# Changing a minibinder against ribosomal protein uL24

An aspartate on a loop offers a negative charge beside a largely nonpolar stretch of strand and loop, and together they form this site on Methanobrevibacter large ribosomal subunit protein uL24. The binder is a helical, 75-residue minibinder. All structures and effects on binding here are computed, not measured, and reflect a prediction model's assessment of the interface.

Target: MSKQPRKQRKALYNAPAHTRGKHLNVTLSKELRADIGKRSLPIRSGDTVRVLRGDFDGHEGKVIDVNYSSYKVTIEEVTLAKPDGTTTFLPVDPSNLMIIDADLDDDRRIKNKGDS

Starting binder: GPPPRRYSRREYLRLAREFVRNANYVYAYYYGKDRPSAREKRRAMRRMRRIMRRLRRAGYRHLTWTALARIGRAQ

A model of the two together, with the target as the first chain:
Amino acid sequence: MSKQPRKQRKALYNAPAHTRGKHLNVTLSKELRADIGKRSLPIRSGDTVRVLRGDFDGHEGKVIDVNYSSYKVTIEEVTLAKPDGTTTFLPVDPSNLMIIDADLDDDRRIKNKGDS
Amino acid sequence: GPPPRRYSRREYLRLAREFVRNANYVYAYYYGKDRPSAREKRRAMRRMRRIMRRLRRAGYRHLTWTALARIGRAQ
């Protein structure tokens, strides 16, 4: 048991509260950026996204779930058909997504002004 | 002009089974022990997209990948 304590190093890097939530920020479409003046937002269930890379490149669908532990997103119709007749989601990395429609009525979501 | 012709039931089911064969390749790529190559998987994905496009143009407008796979597996 004289191995390097890789478990300690892994646990240190898996304390994400202090490392940023950037992995869950997702780029906005040009249309949304023009509407709200931001280039990205934290992704939410219910947003509509486009997949930018991979087998589902070009697919658009509603976000079903955001997993903050694994940093993966599940999306409507981004699924694989299993040989046993059922389906499974293919989780997608947020860096491969673009938000194309989002609920903008939530002021807390897009509010970033100081004193205005 | 006349509306686009739908496929016969037999032709539709044949396309659904073809769709499933390609879906098995994609699933095997991600989760299988004997994985196809990335090129074979991409080819399977293109065939699946082509089948869906053909069916939607023939009037199956609400058809999803999941629904078509379910139909093809029931055969």
């Amino acid at each position: 048991m004289s191995k390097q304590p890789r478990k300690q190093r892994k646990a240190l890097y898996n304390a994400p509260a202090h490392t940023r939530g950037k992995h869950l920020n997702v780029t906005l479409s040009k249309e949304l950026r023009a509407d709200i003046g931001k280039r990205s937002l934290p992704i939410r269930s219910g947003d509509t996204v486009r997949v930018l890379r991979g087998d589902f490149d070009g697919h658009e669908g509603k976000v079903i779930d955001v997993n903050y532990s694994s940093y993966k997103v599940t999306i409507e119709e981004v699924t694989l058909a299993k040989p046993d007749g059922t389906t499974t989601f293919l989780p997608v990395d947020p860096s491969n997504l673009m938000i194309i429609d989002a609920d903008l009525d939530d002021d807390r979501r897009i509010k970033n002004k100081g004193d205005s | 002009g006349p509306p686009p012709r739908r496929y016969s039931r037999r032709e539709y089911l044949r396309l659904a089974r073809e769709f499933v064969r390609n879906a098995n390749y994609v699933y095997a790529y991600y989760y299988g022990k004997d994985r196809p190559s990335a090129r074979e998987k991409r080819r399977a994905m293109r065939r699946m997209r082509r089948i869906m496009r053909r069916l939607r143009r023939a009037g199956y407008r609400h058809l999803t990948w999941t629904a078509l796979a379910r139909i093809g597996r029931a055969q």

Initially, the binder's first helix lays Tyr27, Tyr30 and Tyr31 around target Leu80. Its second brings Lys41, Met45 and Arg49 to that aspartate, target Asp55, and its third reaches target Glu77 and Pro83. Every change is made in the binder, starting from the parent, the best design so far.

1. With Ala23 to Glu and Ala69 to Asp in place, predicted binding falls. Both alanines only graze target Ala81, and the mutant cannot be placed with confidence. Carboxylates may be poorly accommodated beside that small nonpolar residue. The starting design remains the parent.

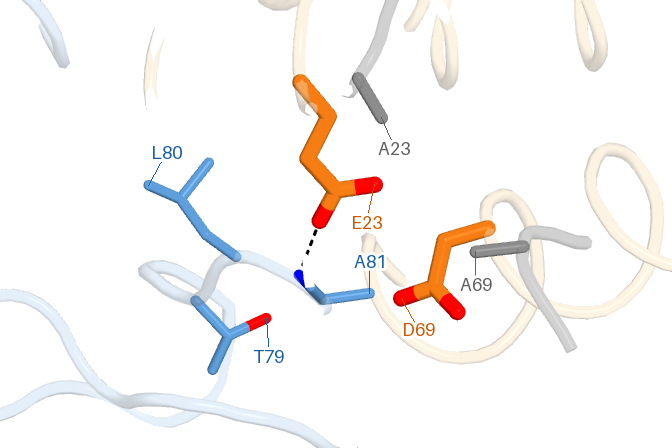
Ala23 to Glu and Ala69 to Asp, with old side chains gray, new ones orange, and target Thr79, Leu80 and Ala81 blue. In every panel, a dashed line is a polar contact in that particular model; the text counts only contacts that most of the models share.

2. Computationally, the mutant carrying Met45 to Ala and Thr64 to Leu binds far less well than the parent and is dropped. In the parent, Met45 rests against target Asp55 and Thr64 against target Glu77. Shortening the methionine plausibly leaves a gap, but there is no reliable pose to check.

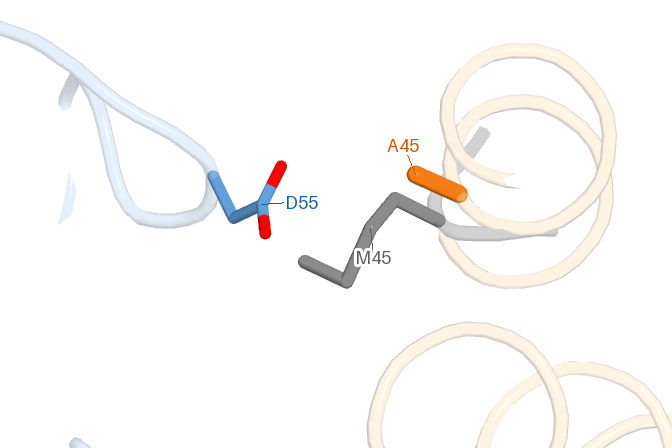
Met45 to Ala beside target Asp55, laid onto the parent's pose.

3. Against the parent, the mutant with Tyr30 to Arg, Ala69 to Pro and Arg73 to His ranks far lower for predicted binding. Tyr30 hydrogen-bonds to target Asp55 while contacting target Leu80 and Leu90, and Arg73 bonds to the backbone of target Lys82. The mutant's placement is uncertain. Both roles may be lost, and proline could distort the third helix.

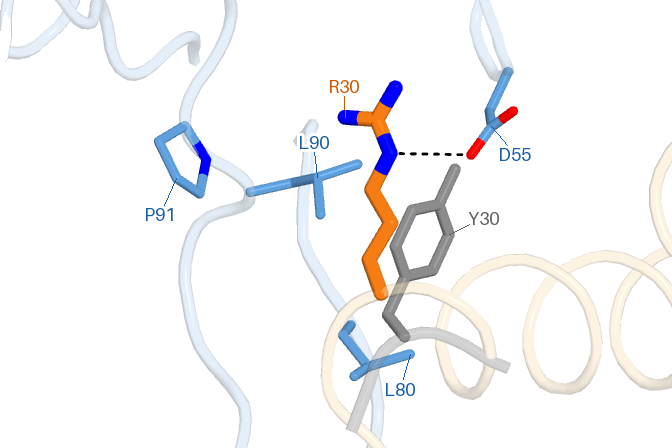
Tyr30 to Arg among target Asp55, Leu80, Leu90 and Pro91.

4. With Tyr30 to Trp, Lys41 to Ile and Ala69 to Leu, predicted binding falls steeply. No convincing complex emerges. Isoleucine cannot keep Lys41's salt bridge to target Asp55, and tryptophan lacks Tyr30's hydroxyl, so a weaker hold on that aspartate is a reasonable guess.

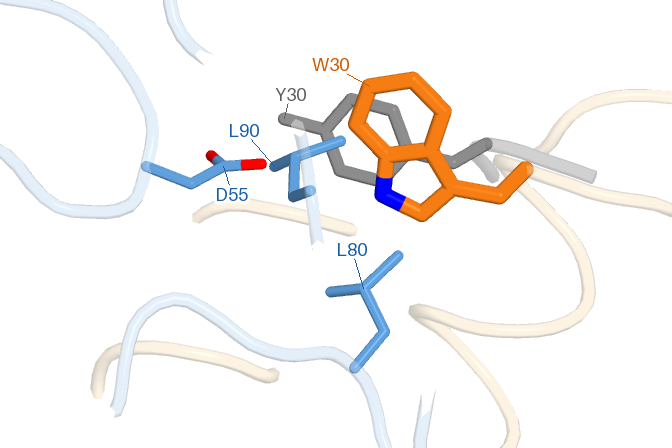
Tyr30 to Trp on the parent's pose, with target Asp55, Leu80 and Leu90.

5. The mutant carrying Val20 to Phe and Ala23 to Ser is computed to bind better than the parent. Val20 has no steady contact, whereas Phe20 reaches target Ala81, Pro83 and Gly85. Ser23 adds a hydrogen bond to the backbone of target Ala81. Nearby, binder Val26 gains contact with target Leu80 as Tyr30 and Tyr31 lose it. A broad ring and a small hydroxyl seem to suit this strand and turn, though their contributions cannot be separated. Both changes carry forward.

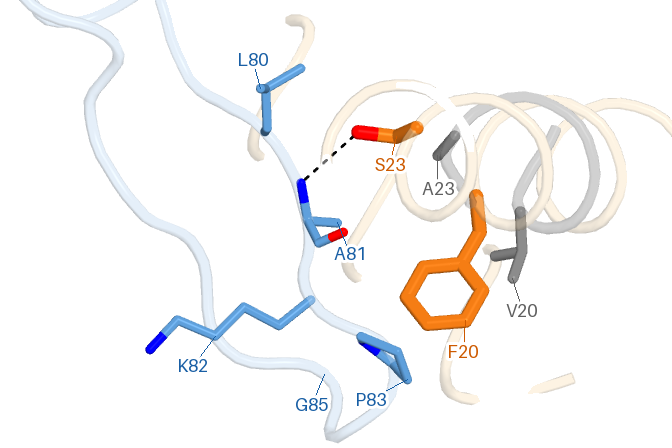
Val20 to Phe and Ala23 to Ser, with target Ala81, Pro83 and Gly85.

6. The mutant with Tyr27 to Lys, Lys41 to His and Trp65 to Thr ranks far below the parent for predicted binding. Tyr27 spans target Leu80, Lys82, Pro83 and Thr88, while Trp65 meets target Phe56, His59 and Glu77. Losing both rings, along with the charge facing target Asp55, may explain why no dependable pose is found.

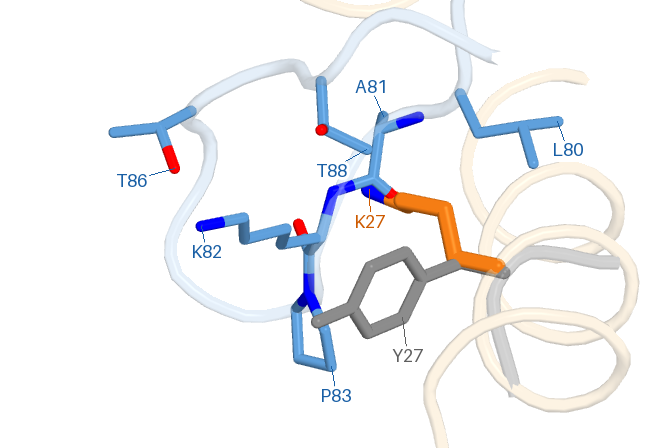
Tyr27 to Lys on the parent's pose, with target Leu80, Lys82, Pro83 and Thr88.

7. With Ser23 to Ala, Arg49 to Ala and Trp65 to Tyr, modelled binding drops sharply. The pose is unresolved, but alanine side chains cannot make the hydrogen bonds that Ser23 and Arg49 offer to the target backbone at Ala81 and Asp55. Tyrosine may also cover target Phe56 less well than tryptophan does.

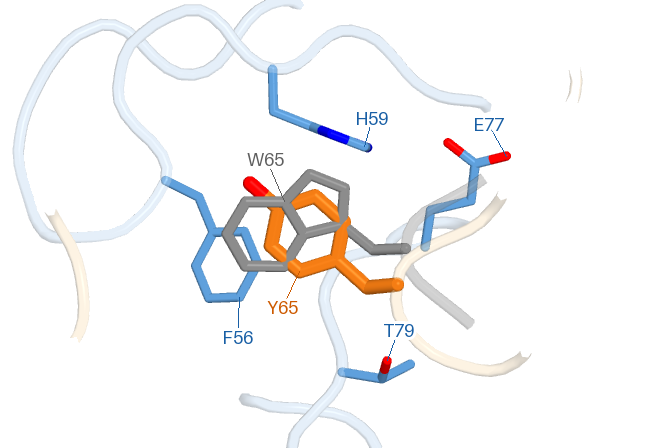
Trp65 to Tyr near target Phe56, His59, Glu77 and Thr79.

8. Computationally, the mutant carrying Tyr31 to Phe and Arg61 to Leu compares favorably with the parent, and replaces it. Residue 31 gives up a hydrogen bond to the backbone of target Phe89, keeps target Leu90 and adds target Thr88. Residue 61 makes no lasting contact in either form. Nonpolar packing may compensate for the lost bond, but the contacts do not clearly explain the gain.

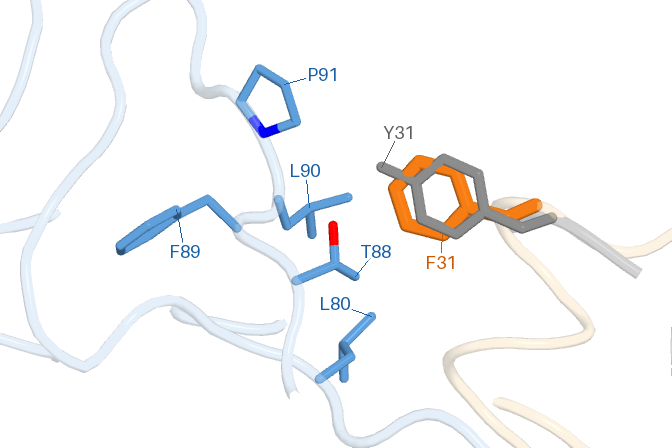
Tyr31 to Phe beside target Thr88, Phe89 and Leu90.

9. Set against the parent, the mutant with Asn24 to Lys, Tyr30 to Phe and Phe31 to Arg ranks much lower for predicted binding. It has no trustworthy pose. Likely costs are removing the hydroxyl that serves target Asp55 and putting a charge where a ring lay against target Leu90.

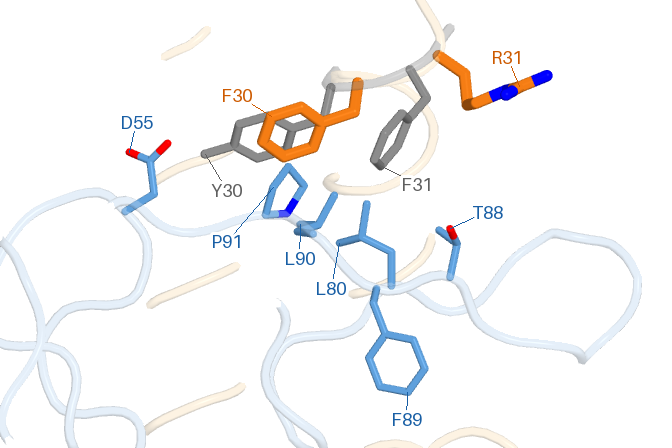
Tyr30 to Phe and Phe31 to Arg, with target Asp55, Thr88 and Leu90.

10. With Tyr27 to Phe, Trp65 to Asp and Arg73 to Glu, predicted binding falls a long way. In the parent, Trp65 covers target Phe56 and His59, and Arg73 now bonds to the backbone of target Asp84. The new acids may be repelled by target Glu77 and Asp84. With the pose uncertain, we learn little about the milder change at 27.

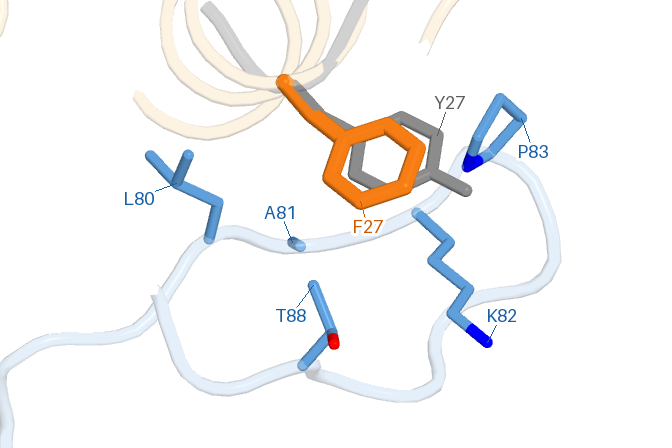
Tyr27 to Phe on the parent's pose, with target Leu80, Lys82, Pro83 and Thr88.

11. The mutant carrying Arg49 to His, Thr64 to Phe and Ala69 to Pro is computed to bind much less well than the parent. His49 keeps the bond to the backbone of target Asp55, but Phe64 loses target Glu77. Elsewhere, binder Trp65 leaves target Phe56, and binder Thr66 and Arg73 lose their hydrogen bonds to target Thr79 and Asp84. These losses suggest a disturbed third helix, perhaps from the proline.

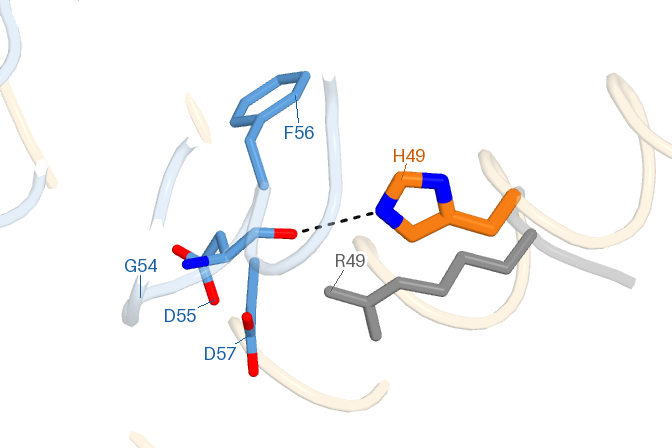
Arg49 to His beside target Gly54, Asp55, Phe56 and Asp57.

12. The mutant with Asn24 to Arg, Val26 to Leu and Thr66 to Pro ranks below the parent for predicted binding. Arg24 only brushes the target, and Leu26 reaches target Phe56 as well as Leu80. Pro66 still touches target Thr79 but loses the hydrogen bond to it. That loss, or strain from proline, may outweigh the added packing.

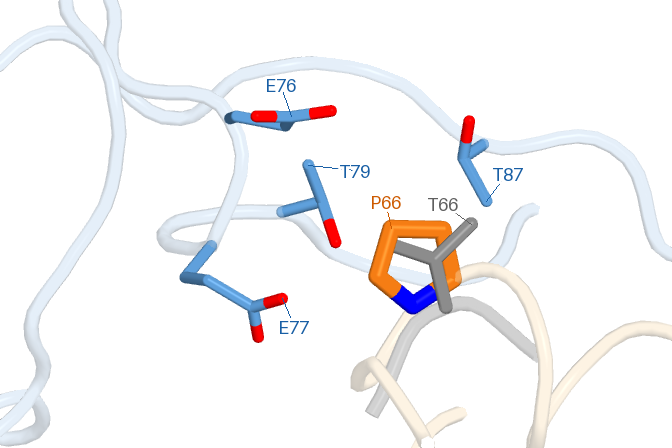
Thr66 to Pro near target Glu77, Thr79 and Thr87.

13. With Ser23 to Tyr, Asn24 to Asp and Arg49 to Gly, expected binding falls heavily. No clear binding mode is found. Tyrosine is probably too large where serine fits against target Ala81, while glycine removes the side chain reaching target Asp55 and may loosen the second helix.

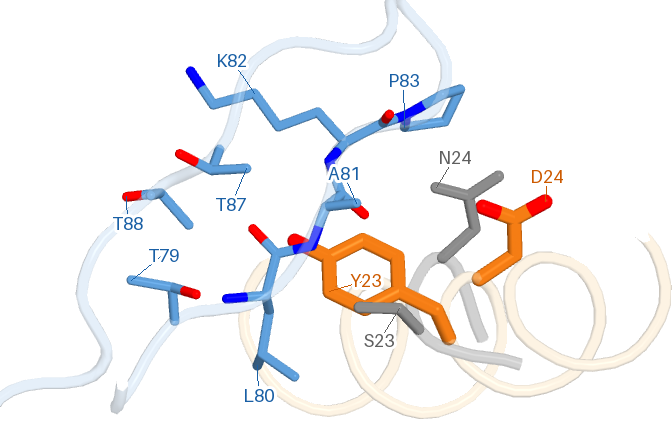
Ser23 to Tyr and Asn24 to Asp on the parent's pose, with target Ala81, Lys82 and Pro83.

14. In the model, the mutant carrying Asn24 to Ile, Val26 to Tyr and Tyr27 to Leu binds far less well than the parent. Its position is unsettled. Tyrosine at 26 may crowd target Leu80, and leucine at 27 lacks the flat face that stretches from there to target Pro83 and Thr88.

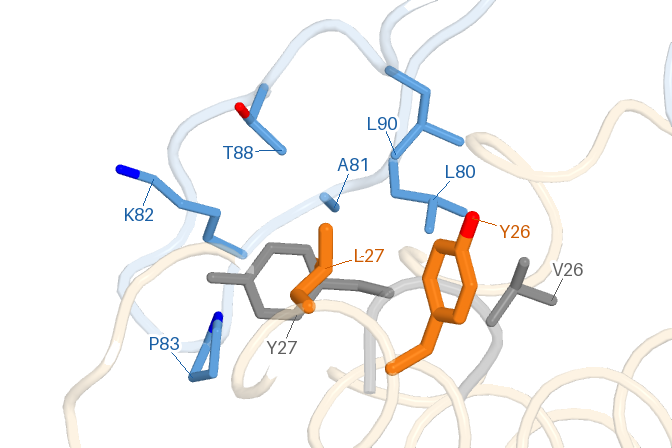
Tyr27 to Leu and Val26 to Tyr, with target Leu80, Pro83, Thr88 and Leu90.

15. Compared with the parent, the mutant with Ser23 to Tyr and Val26 to Thr ranks far lower for predicted binding. Again bulk replaces the serine bonded to target Ala81, and again no firm pose results. Crowding is plausible, although threonine also brings a polar group to target Leu80.

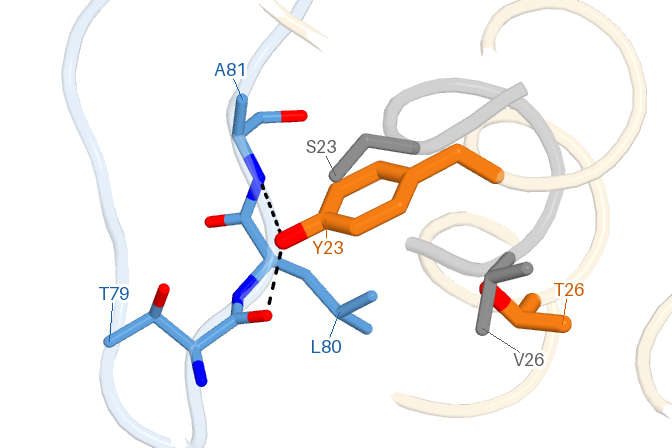
Ser23 to Tyr and Val26 to Thr beside target Thr79, Leu80 and Ala81.

16. With Asn24 to Gln, Phe31 to Tyr and Tyr60 to Gln, predicted binding rises, and this becomes the parent. The longer Gln24 bonds to the backbone of target Ala81, which Ser23 releases, and touches target Pro83. Tyr31 regains its bond to target Phe89 and meets target Leu80, while residue 60 still has no steady contact. Binder Trp65 gains a bond to the backbone of target Thr79, though Phe20 loses some packing. The new backbone bonds may help, but since position 31 has now changed in both directions in improved mutants, its hydroxyl is not clearly responsible.

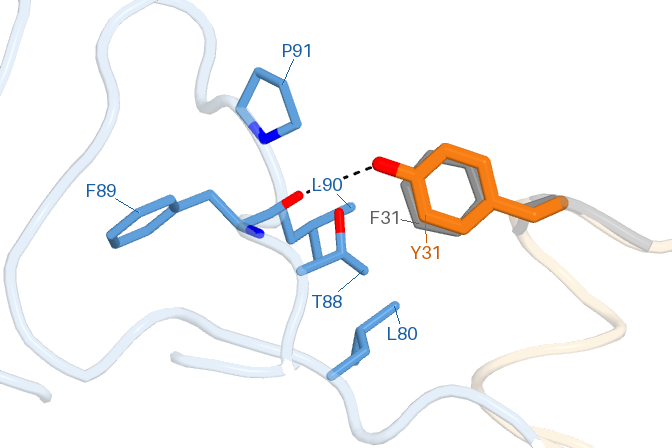
Phe31 to Tyr among target Leu80, Thr88, Phe89 and Leu90.

17. Computationally, the mutant carrying Ala28 to Leu, Ile51 to Val and Thr64 to Leu binds better than the parent and is kept. Leu28 just skims target Pro83, Val51 has no steady contact, and Leu64 gives up target Glu77. The benefit may be indirect: Phe20 recovers target Ala81 and Gly85, and Ser23 its backbone bond, while Gln24 and Tyr31 lose their bonds to target Ala81 and Phe89. Leu64 is tolerated here, which casts suspicion on Met45 to Ala in mutant 2.

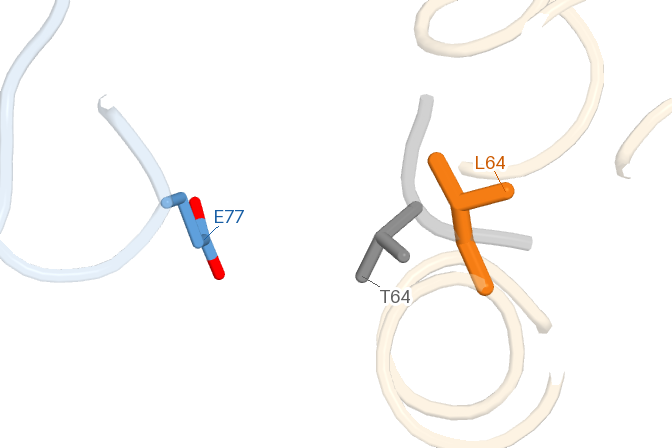
Thr64 to Leu near target Glu77.

18. The mutant with Glu18 to Arg, Phe19 to Arg and Tyr25 to Ile ranks far beneath the parent for predicted binding. None of the original residues steadily touches the target, and the mutant cannot be positioned reliably, so contacts offer no explanation. The binder's own fold may suffer.

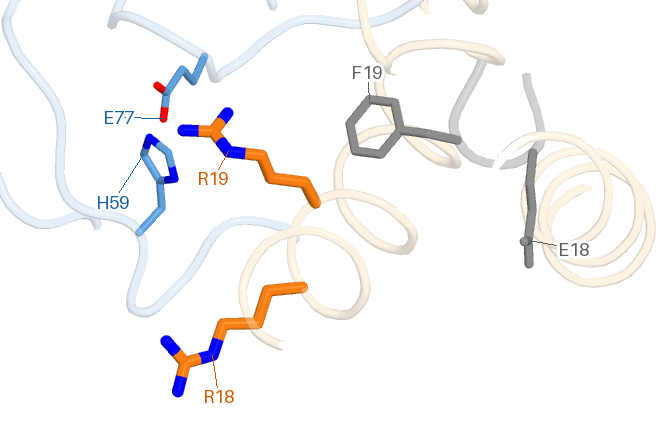
Glu18 to Arg and Phe19 to Arg on the parent's pose, with target His59 and Glu77.

19. With Gln24 to Glu, Tyr27 to Val and Trp65 to Asn, predicted binding plunges. In the parent, Gln24 now bonds to the backbone of target Lys82, Tyr27 covers target Leu80 through Pro83, and Trp65 bonds to target Glu77. The mutant has no credible pose, perhaps because it loses both rings and glutamine's hydrogen-bond donor.

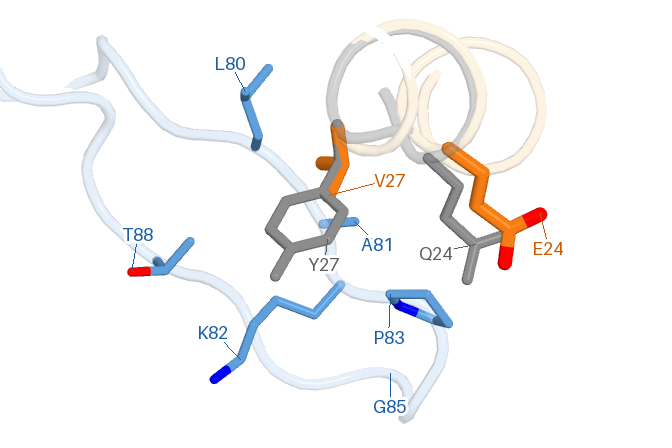
Tyr27 to Val and Gln24 to Glu on the parent's pose, with target Leu80, Ala81, Lys82 and Pro83.

The best design overall is mutant 17, which has a confidently modelled interface and is predicted to bind far better than the start.

Final binder: GPPPRRYSRREYLRLAREFFRNSQYVYLYYYGKDRPSAREKRRAMRRMRRVMRRLRRAGQLHLLWTALARIGRAQ

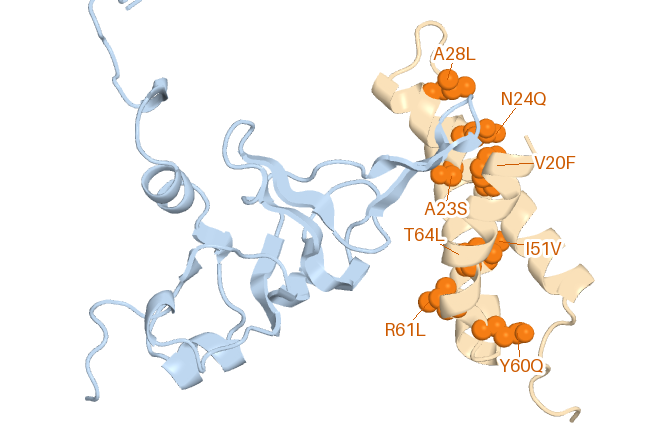
The final complex, with the target pale blue, the binder pale orange and side chains that differ from the start as orange spheres.

The predictions favor a binder that holds the target's Asp55 loop and its Leu80 to Gly85 stretch together. Around target Asp55, that means a hydroxyl-bearing ring at binder position 30, a lysine salt bridge from 41, methionine packing from 45, and an arginine at 49 that reaches both the backbone and target Asp57. Along the other stretch, they favor aromatic rings at binder positions 20 and 27, a compact nonpolar residue at 26, and hydrogen bonds to the target backbone from Ser23 and Gln24. Binder Trp65 supplies a large ring and a donor beside target Glu77, while position 31 accepts Phe or Tyr.

Because the changes all came in groups, each preference is an inference. With that caution, the predictions argue against bulk or negative charge at binder position 23, proline or new acids in the third helix, giving up the rings of Tyr27 or Trp65, and stripping away the partners of target Asp55.